A binder for this site on the TCA17-like protein from Saccharomycetaceae has to satisfy two kinds of chemistry at once. Helices studded with arginine and lysine lie beside a loop of proline, leucine and isoleucine, so charged groups need partners or water while their nonpolar neighbors offer surface to bury.

The target sequence is: MSLVPCFVSLIDELDKPILIYVPNETENELNDVLKYNVLSNISLDYFESPLITWTSLDTKPLLKSIFQLEGVSVFGMLIKQTGLKIVIGFAQNTLNGGDDELKEIDQIFESVRKIYVRVKCNPLIANGDEISTVESLERKFDELFTSTEVEL

The starting binder, an 83-residue helical miniprotein, is: NPQRMLDFYEYRLKQFKKNPKALEKAIKEAEEEIKKYKDIISEDEMFEQLEEVIEEYAEVVGEPPPKSLVKLFKSIIKSVFKQ

Predicted structure:
Amino acid sequence: MSLVPCFVSLIDELDKPILIYVPNETENELNDVLKYNVLSNISLDYFESPLITWTSLDTKPLLKSIFQLEGVSVFGMLIKQTGLKIVIGFAQNTLNGGDDELKEIDQIFESVRKIYVRVKCNPLIANGDEISTVESLERKFDELFTSTEVEL
Amino acid sequence: NPQRMLDFYEYRLKQFKKNPKALEKAIKEAEEEIKKYKDIISEDEMFEQLEEVIEEYAEVVGEPPPKSLVKLFKSIIKSVFKQ
């Protein structure tokens, strides 16, 4: 996987943030993390828009480009069955606009969804301990997005 | 934090051993969550997710989960997809 998001946001059916994950967060300043929180919150209005189709006729989630702001292109996906909203931002200077790019972005969303499902469906972790849920998600996202986090 | 996850897994297994209602609740909640995904995730994909759970546990704890617990997780998946 060569494309790396600048943030991944998971938001529940009640619009409560589950996690805003920032790859290599220690290399990011607090203002950048606050910006990503704002971008995630802006995306919520788009999920409520009657003009946007978030699921296919057979209820499969659709990947949508939502908006671009402050050098970040923001994409979204609604898992209607659970109400989960996935919001992922990419720095515009890492995007080339080709069809292969959209397929790569779709693969990133698929990987994020699979990780979330694995955590939520795991009886050892799920549904009673928010801290352990978040920590498990962060560990798997680190494995997915930050292969060089530790150097010797 | 690897140590925090190790402590958490040990706590959860201890909780299940000492309190059967805690295990029953966790199983019920997992079943309900799997049902939400039944229409968009195949049974085969759900079993692949279980294998990842087992591997993650083993990396943290240094050994696989108890076999009786793994069998129970598998039975939940089969039950949901057979309905």
């Amino acid at each position: 996987m060569s494309l790396v998001p600048c943030f991944v946001s998971l938001i529940d059916e009640l619009d409560k943030p589950i996690l805003i994950y920032v790859p290599n967060e220690t290399e990011n300043e607090l203002n950048d993390v606050l910006k990503y929180n704002v971008l995630s919150n802006i995306s919520l209005d788009y999920f409520e828009s009657p003009l946007i189709t978030w699921t296919s006729l057979d209820t499969k989630p659709l990947l949508k480009s939502i908006f671009q702001l402050e050098g970040v292109s923001v994409f979204g996906m609604l898992i209607k069955q659970t109400g989960l909203k996935i919001v992922i931002g990419f720095a515009q200077n890492t995007l080339n606009g080709g069809d292969d790019e959209l397929k790569e972005i779709d693969q990133i969303f698929e990987s994020v969804r699979k990780i979330y499902v694995r955590v939520k469906c795991n009886p050892l972790i799920a549904n009673g301990d928010e801290i352990s849920t978040v920590e498990s998600l962060e560990r798997k996202f680190d494995e997915l997005f930050t292969s060089t986090e530790v150097e010797l | 934090n690897p140590q925090r996850m190790l402590d958490f897994y040990e706590y959860r297994l201890k909780q299940f051993k000492k309190n059967p209602k805690a295990l029953e609740k966790a199983i019920k909640e997992a079943e309900e969550e799997i049902k939400k995904y039944k229409d968009i995730i195949s049974e085969d994909e759900m079993f692949e997710q279980l294998e990842e759970v087992i591997e993650e546990y083993a990396e943290v704890v240094g050994e696989p989960p108890p076999k009786s617990l793994v069998k129970l997780f598998k039975s939940i998946i089969k039950s949901v997809f057979k309905q």

All structures and effects described here come from computation, and none from experiment. Each candidate is compared with the baseline, the best design up to that point. Substitutions are always in the binder, and residues numbered above 100 always belong to the target.

## Candidate 1: position 8

The first substitution is F8→I, in helix 1, where the phenylalanine rests against target L124, I125, D129 and S132. F8→I likely favors complex formation, by a wide margin, and becomes the baseline.

The isoleucine touches S132 and E135. Elsewhere, binder R12 reaches A126, and binder E52 and E56 form salt bridges with R118 and R139, although a few contacts with the target loop lapse. The smaller side chain may let the whole binder settle more favorably.

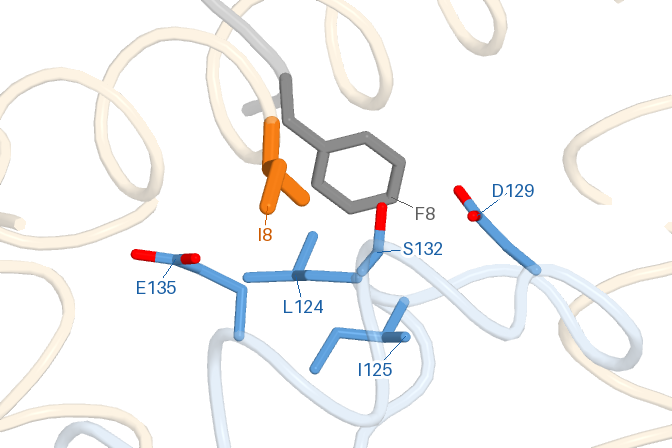
F8→I beside target L124, I125, S132 and E135, with the old side chain gray, the new one orange and target residues blue. Throughout, dashed lines are the polar contacts of just the one model drawn; the discussion ignores those that don't recur across predictions.

## Candidate 2: position 40

I40→L alters a binder loop residue that leans on target Q81. Per the model, it probably leaves recognition of the target intact, and the baseline stays.

Leucine keeps that contact and adds target P61. Moving the branch point of this nonpolar side chain seems to matter little.

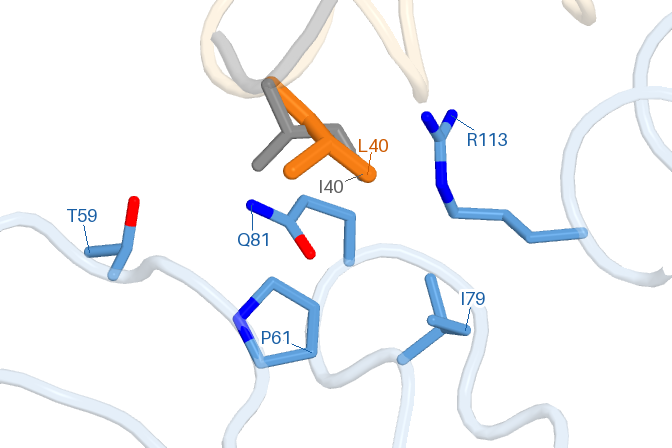
I40→L near target P61, I79 and Q81.

## Candidate 3: positions 4, 12 and 41

In R4→K + R12→E + I41→M, the outgoing R4 touches E135, and I41 touches R113 and V117. R12 donates a hydrogen bond to the backbone of P123 and lies against L124 and A126. With these substitutions in place, the binder is predicted to fall far below the baseline.

K4 still meets E135, but E12 retains only L124 and M41 only V117. The salt bridge from binder E45 to R113 also disappears. Glutamate cannot donate to a backbone carbonyl as arginine does, which makes R12→E a plausible cause, though it is not tested alone.

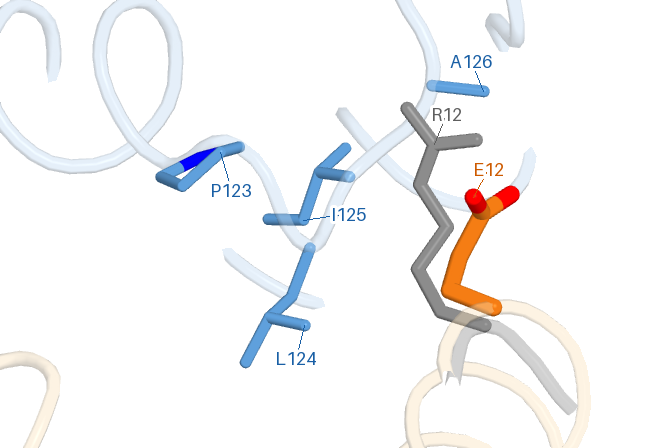
R12→E beside target P123, L124 and A126.

## Candidate 4: position 49

The change is Q49→F, in helix 3, where glutamine lies along K114 and R118, hydrogen bonding to the backbone of the former and to the latter. The predicted hold on the target is neither tighter nor looser.

The ring covers K114, V117 and R118, and binder E45 switches from R113 to K114. Nonpolar contact may roughly repay the lost hydrogen bonds.

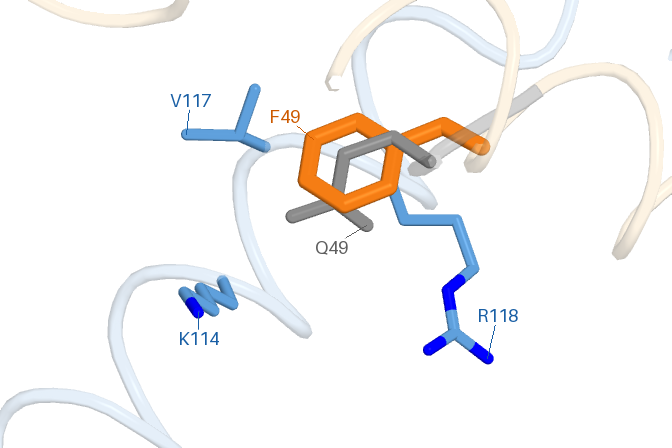
Q49→F among target K114, V117 and R118.

## Candidate 5: positions 26 and 57

A26→S + Y57→E replaces an alanine that grazes P123 and a tyrosine that rests on L124. The pair likely disfavors complex formation severely.

The model finds no reliable arrangement of the complex, so new contacts cannot be described. Both substitutions put polar groups near the nonpolar loop. A carboxylate beside L124 would be especially costly to strip of water, but the two effects cannot be separated.

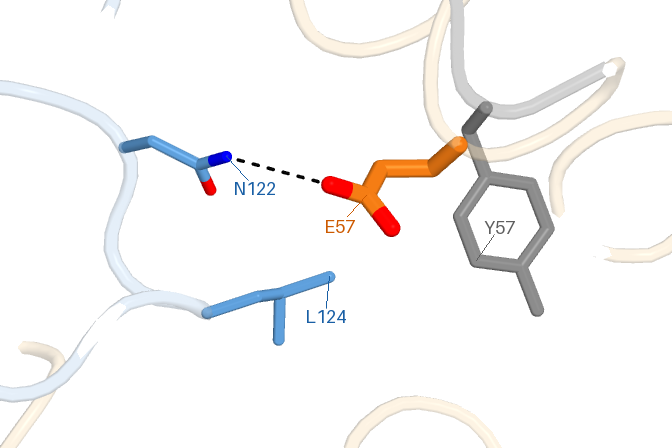
Y57→E near target N122 and L124.

## Candidate 6: positions 36, 45 and 56

Next comes K36→Y + E45→D + E56→Q. K36 touches target T82, E45 pairs with R113 but sits near the like charge of E110, and E56 pairs with R139. Per the model, the combination probably enhances recognition of the target, and it becomes the baseline.

Y36 stays on target T82, D45 pairs with K114, and Q56 hydrogen bonds to N122. The binder shifts, bringing its L13 and F16 onto L124 while its R4 and M5 leave E135. Relief of the repulsion from E110 and fuller coverage of L124 may both contribute, and no single substitution can take the credit.

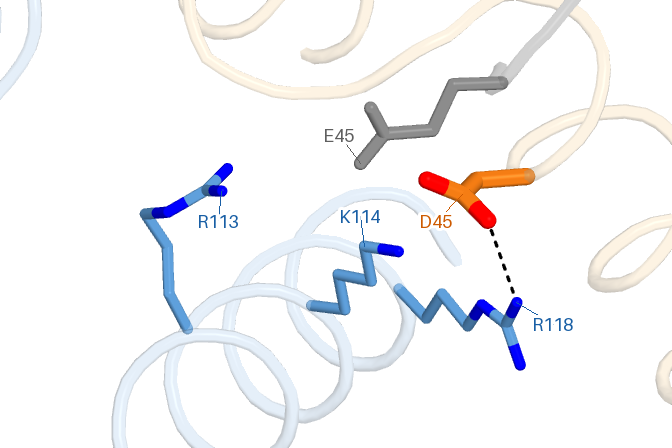
E45→D beside target R113, K114 and R118.

## Candidate 7: positions 39 and 49

In D39→Q + Q49→E, the aspartate has no lasting target contact, while the glutamine lies on R118 and hydrogen bonds to its backbone. So modified, the binder matches the baseline in the prediction.

Q39 remains unengaged. E49 forms salt bridges with R118 and K140 and a hydrogen bond with N122. These bring no evident gain, perhaps because the cost of desolvating the charge offsets them.

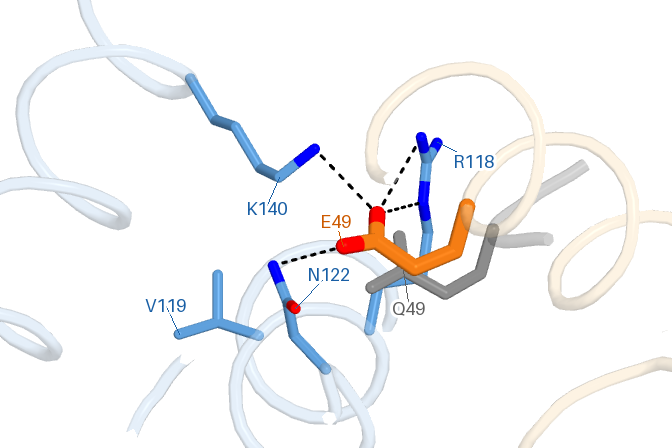
Q49→E among target R118, N122 and K140.

## Candidate 8: positions 9, 30 and 52

Y9→W + A30→F + E52→W enlarges three residues: Y9 on L124 and I125, A30 on P123, and E52, which pairs with R118 and K140. The computed hold on the target is much looser.

No dependable bound structure emerges. The large rings may crowd the loop, and tryptophan cannot replace the charge at position 52. Any of the three could be responsible.

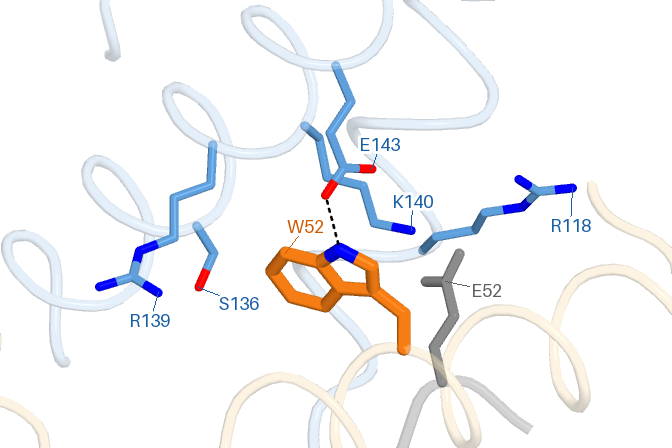
E52→W near target R118, R139 and K140.

## Candidate 9: positions 49 and 52

Q49→L + E52→D changes the glutamine on R118 and shortens the acid that pairs with R118 and K140. Together they likely favor complex formation, and both enter the baseline.

L49 nestles against R118, C121 and N122, D52 preserves both ionic partners, and binder M46 gains V117. The two may divide the work, with leucine covering the hydrocarbon stem of R118 while aspartate meets its charged tip. Neither is tested alone.

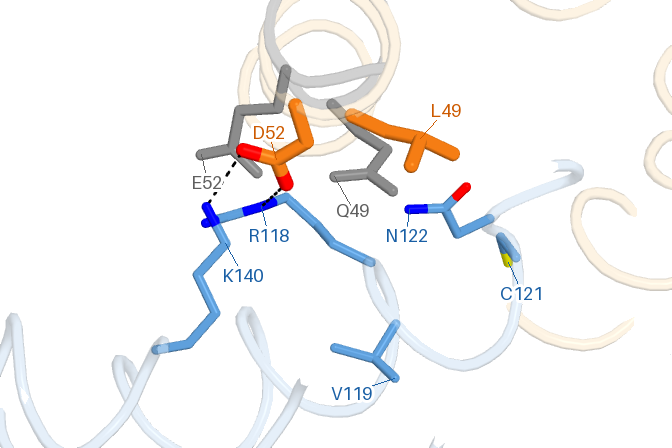
Q49→L + E52→D beside target R118, C121, N122 and K140.

## Candidate 10: positions 23 and 49

In L23→M + L49→R, L23 only brushes L124, whereas L49 is seated on R118, C121 and N122. Per the model, the pair probably impairs recognition of the target greatly.

The complex has no trustworthy geometry. Position 49 has accepted glutamine, phenylalanine, glutamate and leucine, none of them positive. Repulsion from R118 and K140 is therefore a reasonable inference, although M23 is not excluded.

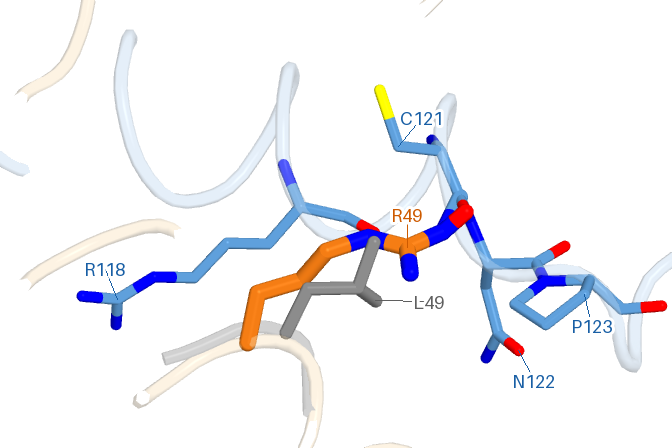
L49→R near target R118, C121 and N122.

## Candidate 11: position 9

Y9→F removes the hydroxyl from a ring that lies on L124. With it in place, the binder is expected to perform on a par with the baseline.

Phenylalanine touches both L124 and I125, suggesting that the ring does the work and the hydroxyl is dispensable.

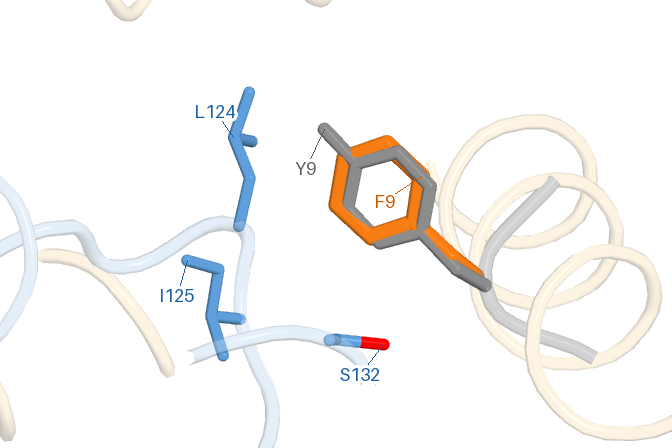
Y9→F beside target L124 and I125.

## Candidate 12: positions 9 and 36

The change is Y9→S + Y36→Q, replacing tyrosines on target L124 and T82, respectively. The modelled hold on the target is looser.

Q36 still reaches target T82, but S9 gives up L124 and scarcely meets S132. Binder I40 and M46 lose some packing, and binder D45 approaches E110. Since phenylalanine suffices at position 9, losing that ring is a credible cause, though Q36 may share it.

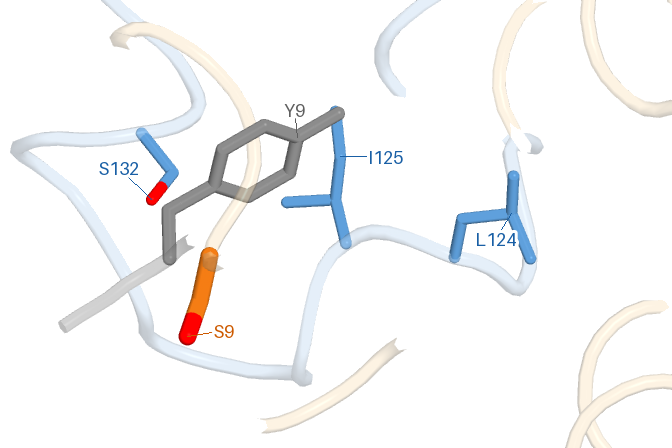
Y9→S near target L124, I125 and S132.

## Candidate 13: positions 7, 40 and 59

In D7→T + I40→L + E59→D, D7 has no persistent partner and E59 pairs with R139. I40 now touches target I79, Q81, R113 and V117, and its backbone hydrogen bonds to R113. The set likely leaves complex formation unaffected.

T7 and D59 make no stable contact. L40 keeps target I79, V117 and the backbone bond, so the contacts it sheds appear expendable.

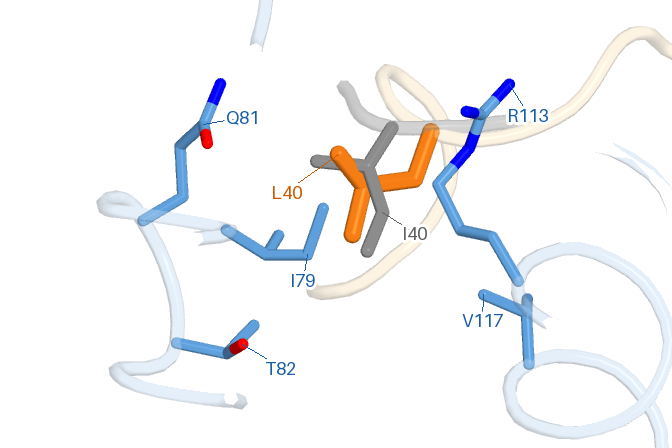
I40→L among target I79, Q81, R113 and V117.

## Candidate 14: position 56

Q56→E restores the original acid where glutamine hydrogen bonds to N122. Per the model, recognition of the target probably stays as it is.

Glutamate retains that bond and adds a salt bridge with K140. As in candidate 7, an extra ion pair brings no clear return, possibly because water competes well for both partners.

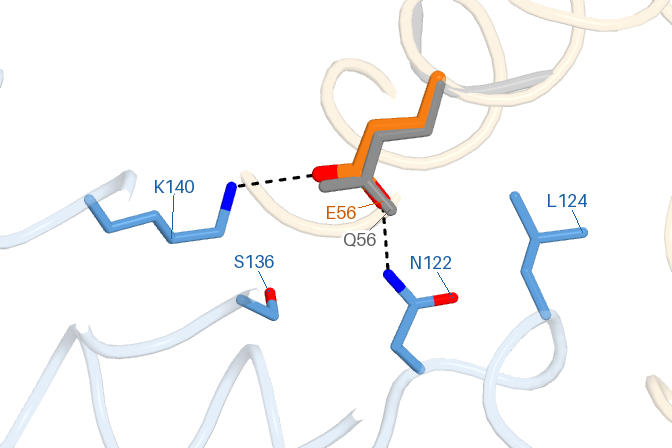
Q56→E beside target N122 and K140.

## Candidate 15: position 59

E59→D, now on its own, shortens the acid paired with R139. The resulting binder is predicted to match the baseline.

Aspartate loses the contact, as it does in candidate 13. This salt bridge evidently contributes little.

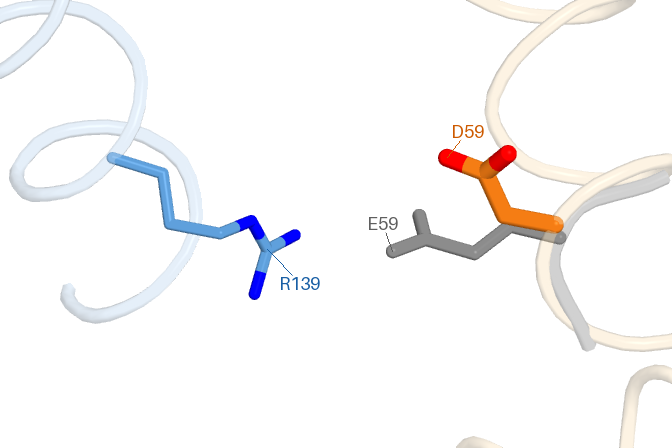
E59→D near target R139.

## Candidate 16: positions 25 and 40

K25→Q + I40→L changes a lysine with no regular target contact and the isoleucine on target I79, Q81, R113 and V117. The predicted hold on the target is essentially unchanged.

Q25 stays clear of the interface, and L40 again keeps target I79, V117 and its backbone bond. Binder M46 loses V117 without apparent cost.

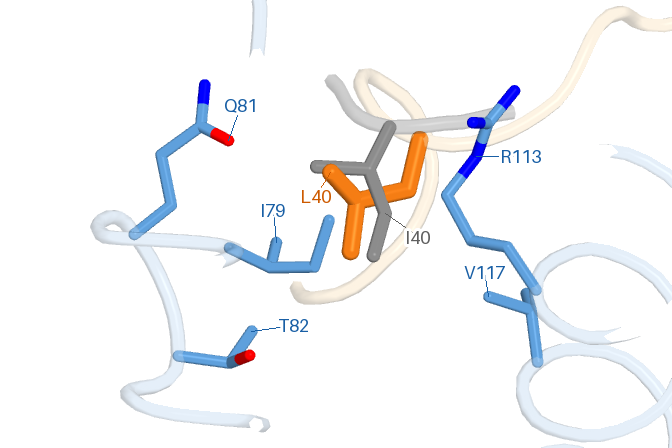
I40→L beside target I79, Q81 and V117.

## Candidate 17: positions 33 and 57

E33→T + Y57→F replaces residues resting on C121 and L124, respectively. The pair likely has no appreciable effect on complex formation.

Both contacts survive, although binder A30 parts from P123. Set beside candidate 5, this suggests that position 57 benefits from a nonpolar ring and can spare the hydroxyl.

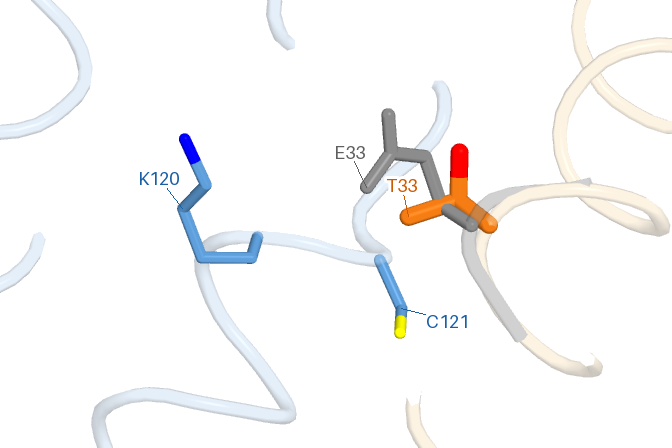
E33→T near target K120 and C121.

## Candidate 18: positions 9 and 40

Y9→F + I40→L combines changes to the ring on L124 and the loop residue on target I79, Q81, R113 and V117. Per the model, recognition of the target is probably preserved.

F9 stays on L124 and L40 behaves as before, while binder M46 and Y57 slip off V117 and L124. Two individually neutral substitutions remain neutral together.

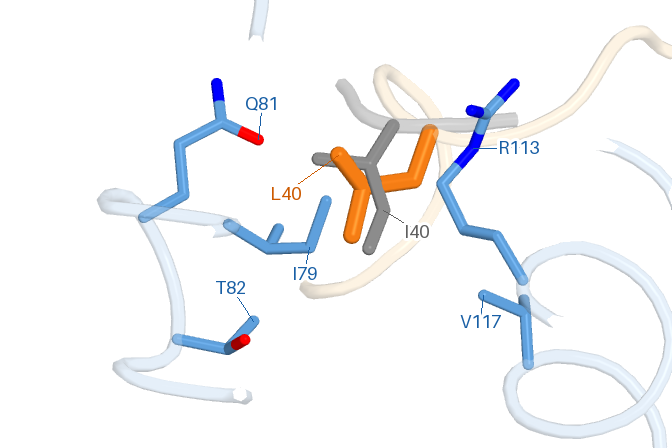
I40→L with target I79, R113 and V117.

## What the target asks of a binder

The best design is candidate 9, which carries F8→I + K36→Y + E45→D + Q49→L + E52→D + E56→Q. Its interface is modelled with confidence, and it is predicted to bind far better than the starting design.

Its sequence is: NPQRMLDIYEYRLKQFKKNPKALEKAIKEAEEEIKYYKDIISEDDMFELLEDVIEQYAEVVGEPPPKSLVKLFKSIIKSVFKQ

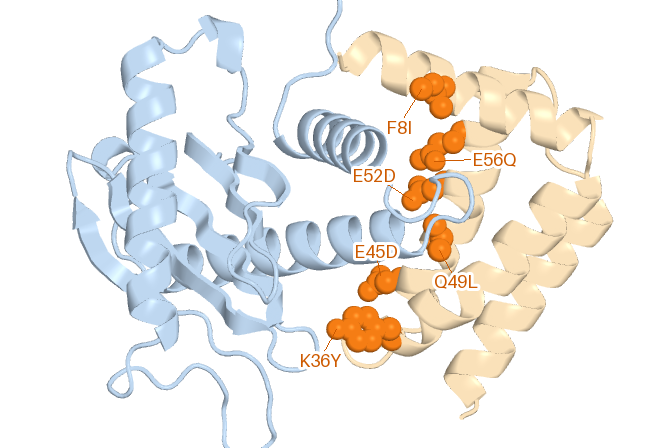
The final complex, with the target pale blue, the binder pale orange and side chains that differ from the start as orange spheres.

The predictions favor a nonpolar enclosure for target P123 and L124. Binder A26, I27, A30, V53 and F73 surround the proline, and binder Y9, L13, F16 and Y57 cover the leucine, with phenylalanine also acceptable at 9 and 57. Binder R12 adds hydrogen bonds to the loop's backbone. At position 8, isoleucine is much preferred to phenylalanine, although it has no steady contact in the final model.

Along the target's basic helix, binder Y37, I40, I41, M46 and L49 cover the surface around V117 and C121, with binder Y36 on target T82. Acids at binder positions 45, 48 and 52 meet K114, R118 and K140, and glutamine or glutamate at 56 serves N122. Further salt bridges offer little predicted benefit.

The features to avoid are inferred from combined substitutions: an acid at binder position 12 or 57, a positive charge at 49, a small polar residue at 9, and bulky rings introduced together at 9, 30 and 52.